# Nanobody design against a Burkholderiales phosphoglycolate phosphatase

The target is phosphoglycolate phosphatase from Burkholderiales, an enzyme that removes the phosphate from 2-phosphoglycolate.

Target sequence: MKRYSAVIFDWDGTVMDSTGSIVTAIQGACADIGLPIPPDHEASWVIGLSLETALYRCVPDLTAGQMPEFLERYRHHFMLRDPEIRLFDGIPALLVDLKQRNVALGVATGKSRVGLDRVLGTMQLQEHFHITRCADESFSKPHPAMLFEIMEALTLAPEQVLMVGDTSHDIQMATAAGVDSMAVTYGAHDQPTLREAEPTVMVSSVPEMQRWLLERV

The binder is a 122-residue nanobody (VHH), numbered sequentially along its chain, as is the target.

Starting sequence: QVQLQESGGGLVQAGDSLRLSCTTSGSPLSLYSMGWFRQAPGEEREFGASILRRGRTYYADSVKGRFTISRDNAKNTVYLQMNSLKAEDTAVYYCAAVRSSLGRTSGGSKYWGQGTQVTVSS

Structure prediction before any mutation:
Amino acid sequence: MKRYSAVIFDWDGTVMDSTGSIVTAIQGACADIGLPIPPDHEASWVIGLSLETALYRCVPDLTAGQMPEFLERYRHHFMLRDPEIRLFDGIPALLVDLKQRNVALGVATGKSRVGLDRVLGTMQLQEHFHITRCADESFSKPHPAMLFEIMEALTLAPEQVLMVGDTSHDIQMATAAGVDSMAVTYGAHDQPTLREAEPTVMVSSVPEMQRWLLERV
Amino acid sequence: QVQLQESGGGLVQAGDSLRLSCTTSGSPLSLYSMGWFRQAPGEEREFGASILRRGRTYYADSVKGRFTISRDNAKNTVYLQMNSLKAEDTAVYYCAAVRSSLGRTSGGSKYWGQGTQVTVSS
Repeated sequence: MKRYSAVIFDWDGTVMDSTGSIVTAIQGACADIGLPIPPDHEASWVIGLSLETALYRCVPDLTAGQMPEFLERYRHHFMLRDPEIRLFDGIPALLVDLKQRNVALGVATGKSRVGLDRVLGTMQLQEHFHITRCADESFSKPHPAMLFEIMEALTLAPEQVLMVGDTSHDIQMATAAGVDSMAVTYGAHDQPTLREAEPTVMVSSVPEMQRWLLERV
Repeated sequence: QVQLQESGGGLVQAGDSLRLSCTTSGSPLSLYSMGWFRQAPGEEREFGASILRRGRTYYADSVKGRFTISRDNAKNTVYLQMNSLKAEDTAVYYCAAVRSSLGRTSGGSKYWGQGTQVTVSS
């Protein structure tokens, strides 16, 4: 039985195994500037928010005057590790299966447009996604705007859409939009944090995600 | 390209009300979802309220019940009615506009006004 006509993914920590690189980049920028280095958990929790919002939250001593230098150091550290970053195993096959079943594929991400387009080009995935929305073009998570924009563009009702993400920000965004959500436990947020946000379903791997989805697309 | 101009800020006492306006020019307001953000000195810019192109509203918990966002597309103006003001509401208030598109990627950007100061004395 077909339930979902579209599946909308977060990127970092959901499709791309990049949360470690993001945490390291935040911590490296802190060290370069001489700011207190946030522990892994605090740096990981902010993933999925817009970059500027995330940085102010996990680096509370960061001032607006320091932000331009911080962003430069963050980008430096992130780009050093960028060639090592890979998609989670099973993601390419999943995207092909969903496309063959005429499921619309989308992205709703805290990444900038420039950042998403670069990685989609590098991974040769630009043609796999029917629609993408980025935090610098909309109101950022947990605000539901990106999902409403996607639903309007695809002419879909909320019950036809599934949001897939690895953070409570993703689940809260879906809830605010009236959209079902799948939390993946292998990304940035731990299982208690995800459970508190009350996702429709939780999965612990890409194969589990695929099995659950293929019964419902 | 849309230009945004905030007005209506000023100095008020705790418990007072104040109404901010954001006027758009260069592009019709009806094409945009609109938001009000605020930033206290030395702090991050904080989401306050938004009103989507079709009129749905969203509020941060810190202002819910006290602030009301509204739009008048004919006047190209978005309003923020702020009631029961507190010292913690002291900030520069910024209007933001987001243009939605129906395309595969958004063709628009997020636009900001210059800000208007609101100061709430206790």

The site on the target includes a strand (Ile131 to Arg133), a loop carrying Phe139 and His143, and a helix carrying Phe148 and Glu152. All structures and effects described here are computed predictions for the binding interface, not measurements. Each mutant is made from, and compared with, the parent sequence, meaning the best design up to that point. Substitutions are always in the binder.

Mutant 1. M34E+S50L+L102V leaves predicted binding essentially unchanged. In CDR2, Leu50 gives up the serine's hydrogen bond to target His143 and lies against Ala145 and Phe148 instead. The shorter Val102 in CDR3 keeps only target Ala153, and Glu34 in CDR1 has no stable contact. Binder Arg53 and Arg54 lose their salt bridges to target Glu152, but new contacts elsewhere may compensate. The starting sequence remains the parent.

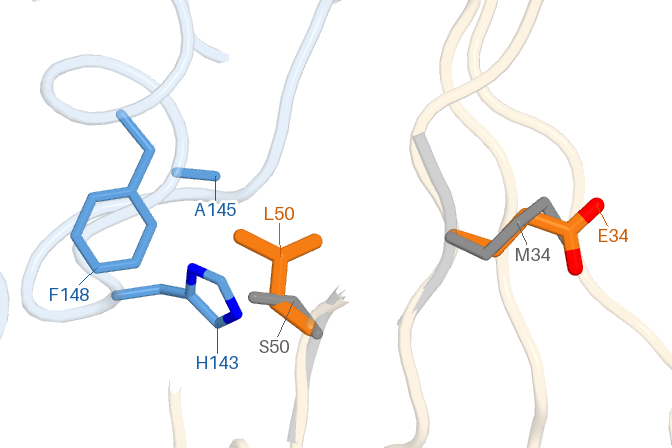
S50L and M34E with target His143, Ala145 and Phe148, the old binder overlaid on the new pose; in close-ups, old side chains are gray, new ones orange and target residues blue. Dashes in these pictures mark polar contacts in a single prediction; only those that persist from model to model count as bonds in the text.

Mutant 2. With R104K+T105S+K110E, predicted binding is greatly reduced. No reliable docked position emerges. In the parent's CDR3, Arg104 hydrogen-bonds to the backbone of target Gln126 and Phe129, Thr105 rests on Arg113, and Lys110 bonds to the Ser138 backbone. Lysine offers fewer hydrogen-bond donors than arginine, and glutamate cannot donate to a backbone carbonyl, but the individual effects cannot be separated.

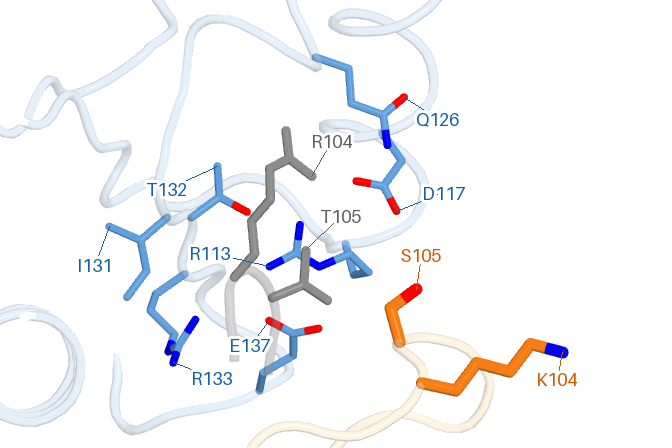
R104K and T105S overlaid on the parent's pose, with target residues including Arg113, Gln126, Thr132 and Arg133.

Mutant 3. S106Y is predicted to bind much worse. The parent's Ser106, in CDR3, sits against target Arg133 and Glu137, whereas the mutant cannot be placed with any certainty. The likely reason is that a tyrosine ring is too large for this space.

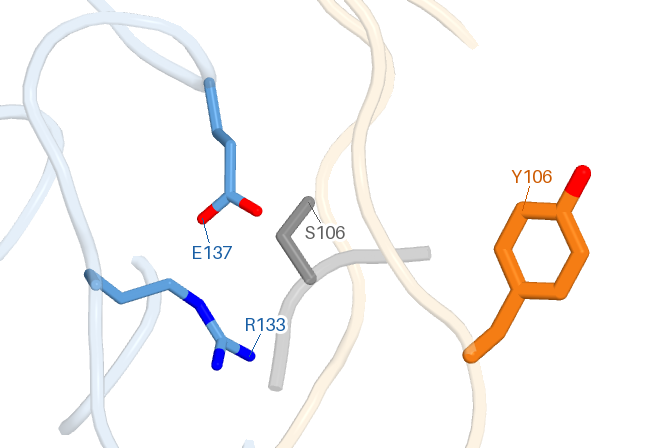
S106Y overlaid on the parent's pose, with target Arg133 and Glu137.

Mutant 4. R56Y greatly improves predicted binding. Arg56 in CDR2 contacts only target Phe148. The tyrosine keeps that contact, adds Pro144 and hydrogen-bonds to the Ala176 backbone, while framework Phe47 gains contact with target Phe139. A flat aromatic ring probably covers this nonpolar patch better than a flexible, charged chain. This mutant becomes the parent sequence.

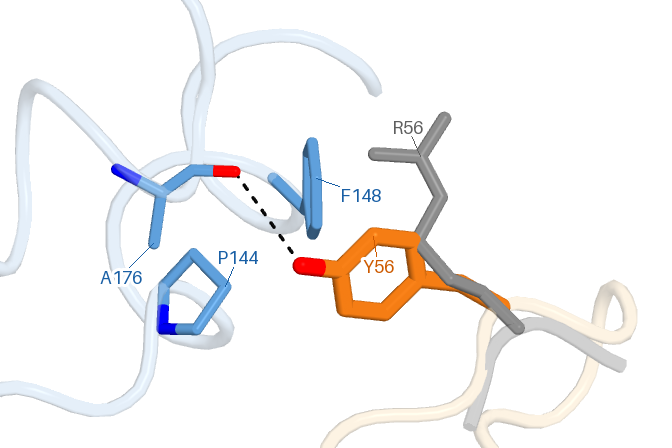
R56Y with target Pro144, Phe148 and Ala176.

Mutant 5. G108K sharply reduces predicted binding. Gly108 in CDR3 only grazes target Glu137, and the lysine finds no lasting partner despite that nearby negative charge. Binder Leu52, Ser100 and Leu102 lose contact with target Phe139, Glu149 and Glu152, respectively. These scattered losses suggest that glycine helps the loop adopt its shape.

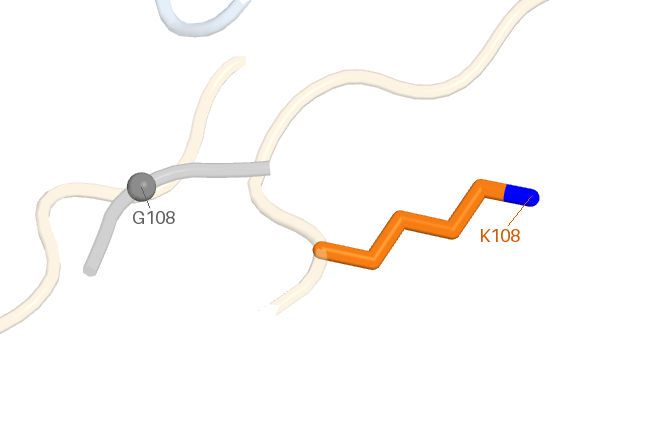
G108K, with the old binder overlaid on the new pose and no target residue near enough to draw.

Mutant 6. S33Y+L102R+G108Y is predicted to bind far worse. The model yields no dependable complex. Bulky rings replace Ser33 in CDR1 and Gly108, which lie just within reach of target Phe139 and Glu137, and a charge replaces the leucine that rests on Glu152 and Ala153. Losing Gly108 may contribute, as in mutant 5, but any of the three could be responsible.

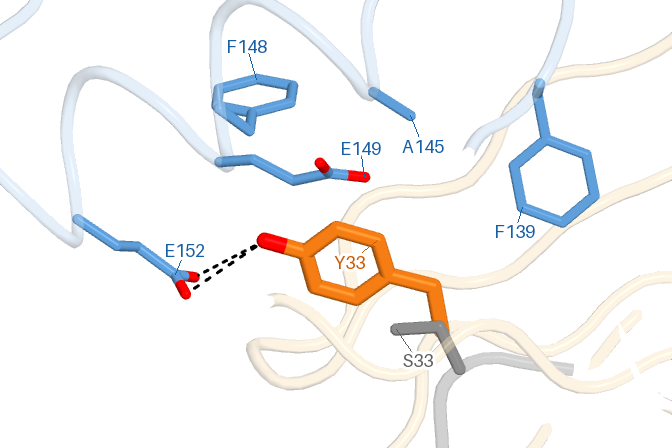
S33Y with target Phe139, Ala145, Phe148, Glu149 and Glu152.

Mutant 7. Predicted binding is reduced by T105S. Threonine sits against target Arg113, whereas serine only brushes Arg113, Thr132 and Arg133. A new salt bridge from binder Arg104 to target Glu127 does not make up the difference. The threonine methyl group appears to supply useful packing.

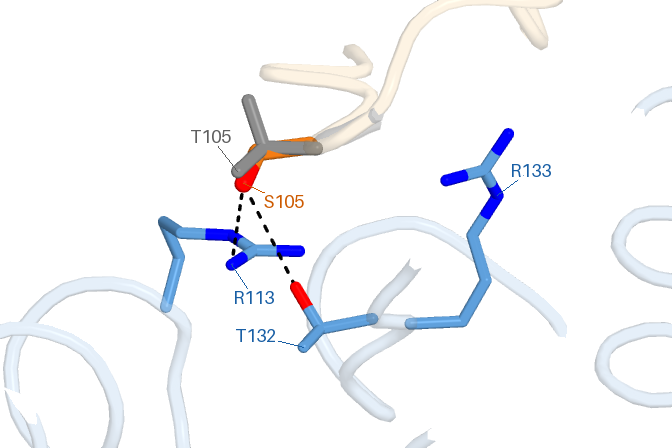
T105S with target Arg113, Thr132 and Arg133.

Mutant 8. R54T+Y58W+S106G is predicted to bind better. In CDR2, Trp58 retains the tyrosine's contacts with target His143 and Pro144 and extends to Pro142 and Ala176. Gly106 forms a backbone hydrogen bond to target Glu137, and nearby Thr105 and Lys110 gain hydrogen bonds to Arg133 and Ala135. In exchange, Thr54 drops the salt bridge to target Glu152, and binder Tyr56 loses its bond to Ala176. The broader ring and a closer-fitting CDR3 are both plausible causes, though neither is tested alone. All three substitutions pass into the new parent sequence.

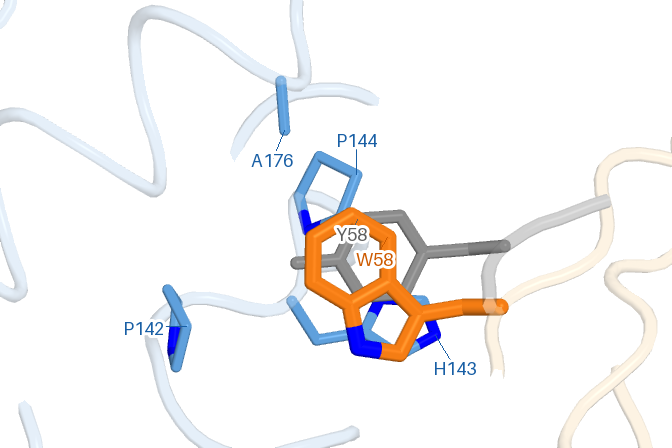
Y58W with target Pro142, His143, Pro144 and Ala176.

Mutant 9. For L52I+Y56R+K110R, predicted binding is much reduced. There is no trustworthy model of the complex. The parent's Leu52, in CDR2, contacts target Phe139, His143 and Phe148, and its Lys110 bonds to the backbone of Ala135 and Ser138. Undoing the tyrosine of mutant 4 is a likely contributor, so the two conservative substitutions cannot be judged.

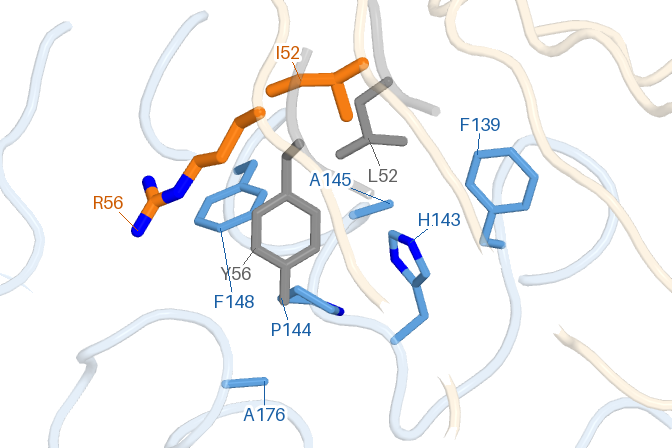
L52I and Y56R with target residues including Phe139, His143, Pro144 and Phe148.

Mutant 10. R53K+Y56I+S101A is predicted to bind far worse. Lys53 preserves the salt bridge to target Glu152, and Ala101 in CDR3 preserves the backbone hydrogen bond to Arg133. Ile56, however, reaches Phe148 but not Pro144, and binder Leu52 and Leu102 also lose packing. This suggests that hydrophobicity alone is insufficient at position 56, although the isoleucine is not tested separately.

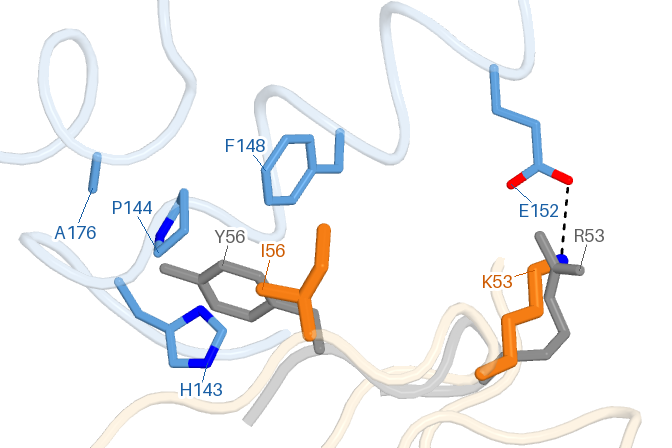
Y56I and R53K with target residues including Pro144, Phe148 and Glu152.

Mutant 11. Y56F+S101G+T105V reduces predicted binding. Phe56 holds both target Pro144 and Phe148, and Gly101 still bonds to Arg133. Val105 makes only glancing contact with target Arg113 and Thr132, binder Leu102 leaves Glu152 and Ala153, and binder Arg104 loses its bond to Arg133. The visible losses lie in CDR3, so the result says little about the tyrosine hydroxyl.

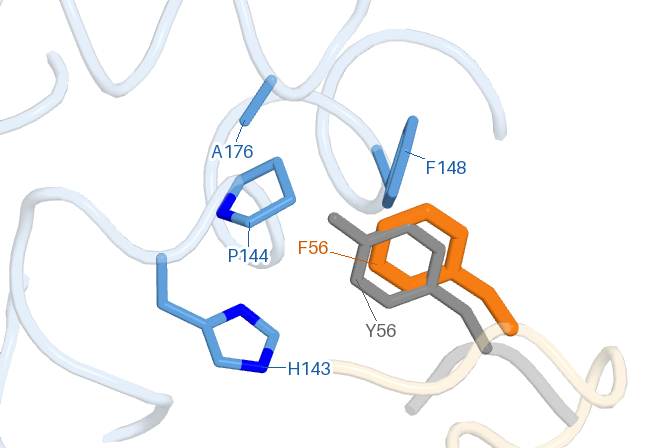
Y56F with target His143, Pro144, Phe148 and Ala176.

Mutant 12. T105W is predicted to bind worse. The tryptophan lies on target Gln126 and Thr132, giving up the threonine's contacts with Arg113 and Arg133. Binder Arg104, Gly106 and Lys110 each lose a hydrogen bond, while Ser100 and Gly107 each gain one. The large ring seems to shift CDR3 into a less favorable arrangement.

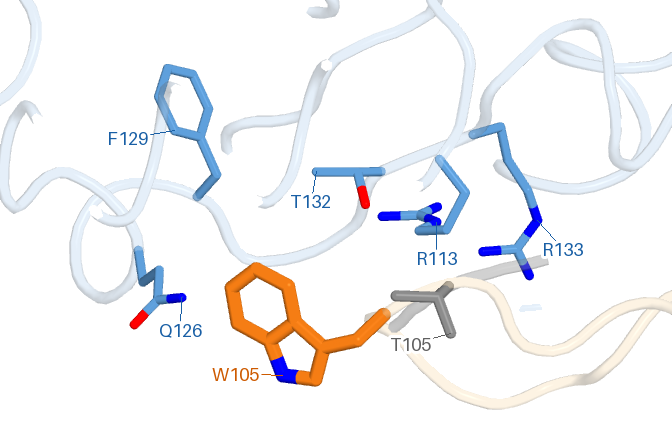
T105W with target Arg113, Gln126, Phe129, Thr132 and Arg133.

Mutant 13. Y56R on its own greatly reduces predicted binding. The arginine again touches target Phe148 without Pro144, binder Leu52 loses target Phe139, and CDR3 loses contacts with Arg113 and Arg133. Because the parent's Tyr56 no longer bonds to target Ala176, its advantage probably comes mainly from ring packing.

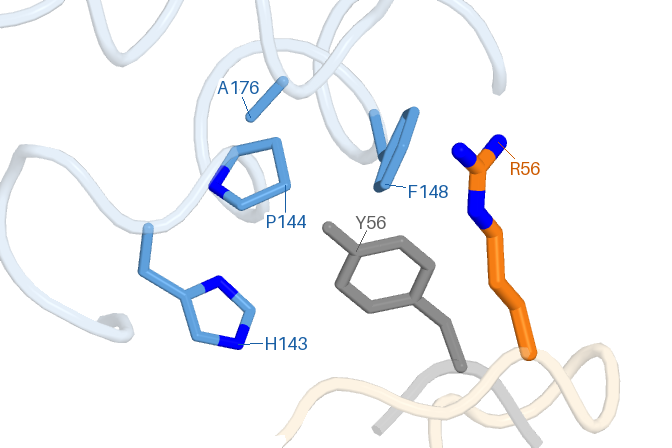
Y56R with target His143, Pro144, Phe148 and Ala176.

Mutant 14. Predicted binding is reduced with R53H+V98Y+S101E. His53 makes a hydrogen bond to target Glu152 in place of a salt bridge. Tyr98 in CDR3 keeps target Ser138 but loses the valine's contact with Phe139. Glu101 retains its backbone bond to target Arg133, though binder Arg104 and Thr105 lose theirs. Weaker charge pairing and poorer packing could both contribute.

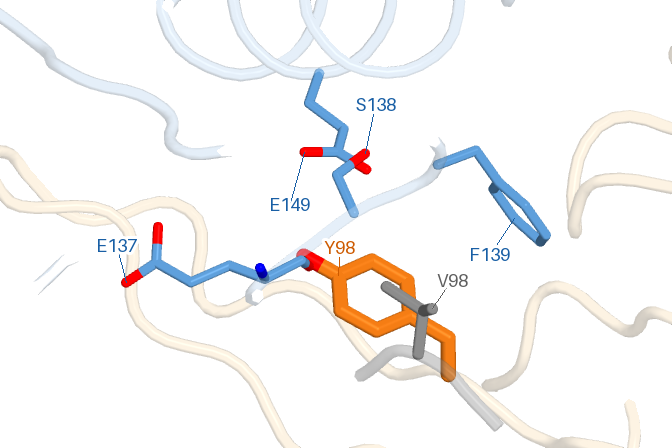
V98Y with target Glu137, Ser138, Phe139 and Glu149.

Mutant 15. R104W is predicted to bind much worse. Arg104 bonds to the backbone of target Gln126 and Phe129, and its own backbone bonds to Thr132 and Arg133. Tryptophan replaces all of this with packing against Ile131, and neighboring Gly103 and Thr105 also lose their bonds to Arg133. The arginine thus appears to anchor CDR3 along the target strand.

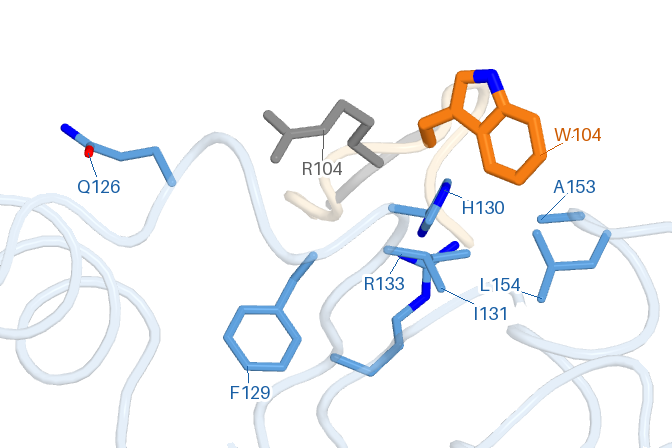
R104W with target residues including Gln126, Phe129, Ile131 and Arg133.

The best design overall is mutant 8, which carries R54T+R56Y+Y58W+S106G relative to the start. It is predicted to bind much better than the starting sequence, and its interface is modelled with confidence.

Final sequence: QVQLQESGGGLVQAGDSLRLSCTTSGSPLSLYSMGWFRQAPGEEREFGASILRTGYTWYADSVKGRFTISRDNAKNTVYLQMNSLKAEDTAVYYCAAVRSSLGRTGGGSKYWGQGTQVTVSS

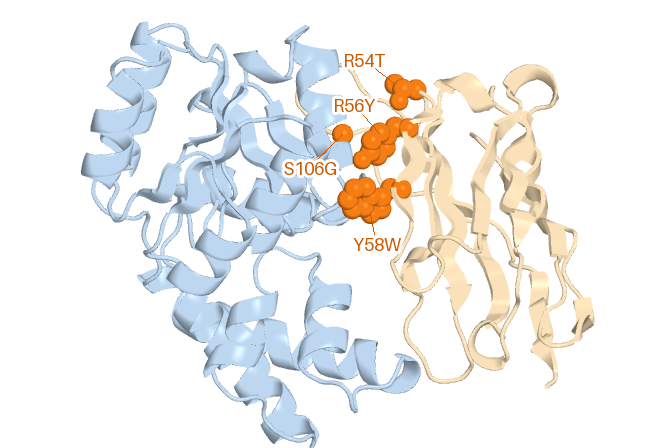
The whole final complex, with the target pale blue, the binder pale orange and side chains that differ from the start as orange spheres.

The predictions favor aromatic CDR2 side chains over the target's Pro142 to Phe148 patch. Tyrosine at binder position 56 has the strongest support, while Trp58 is supported only in combination. Binder Phe37, Phe47, Leu52 and Val98 provide nonpolar packing around target Phe139, and Ser50 hydrogen-bonds to His143. Binder Arg53 pairs with target Glu152, and the best design does without a second salt bridge from position 54.

Along the target strand and the residues that follow it, the predictions favor a CDR3 that preserves hydrogen bonds involving backbone atoms. That means arginine at 104, threonine at 105, a small residue at 106 and glycine at 108, with Lys110 retained but never varied alone. They disfavor large rings at 104, 105 or 106, serine at 105, lysine at 108 and arginine at 56.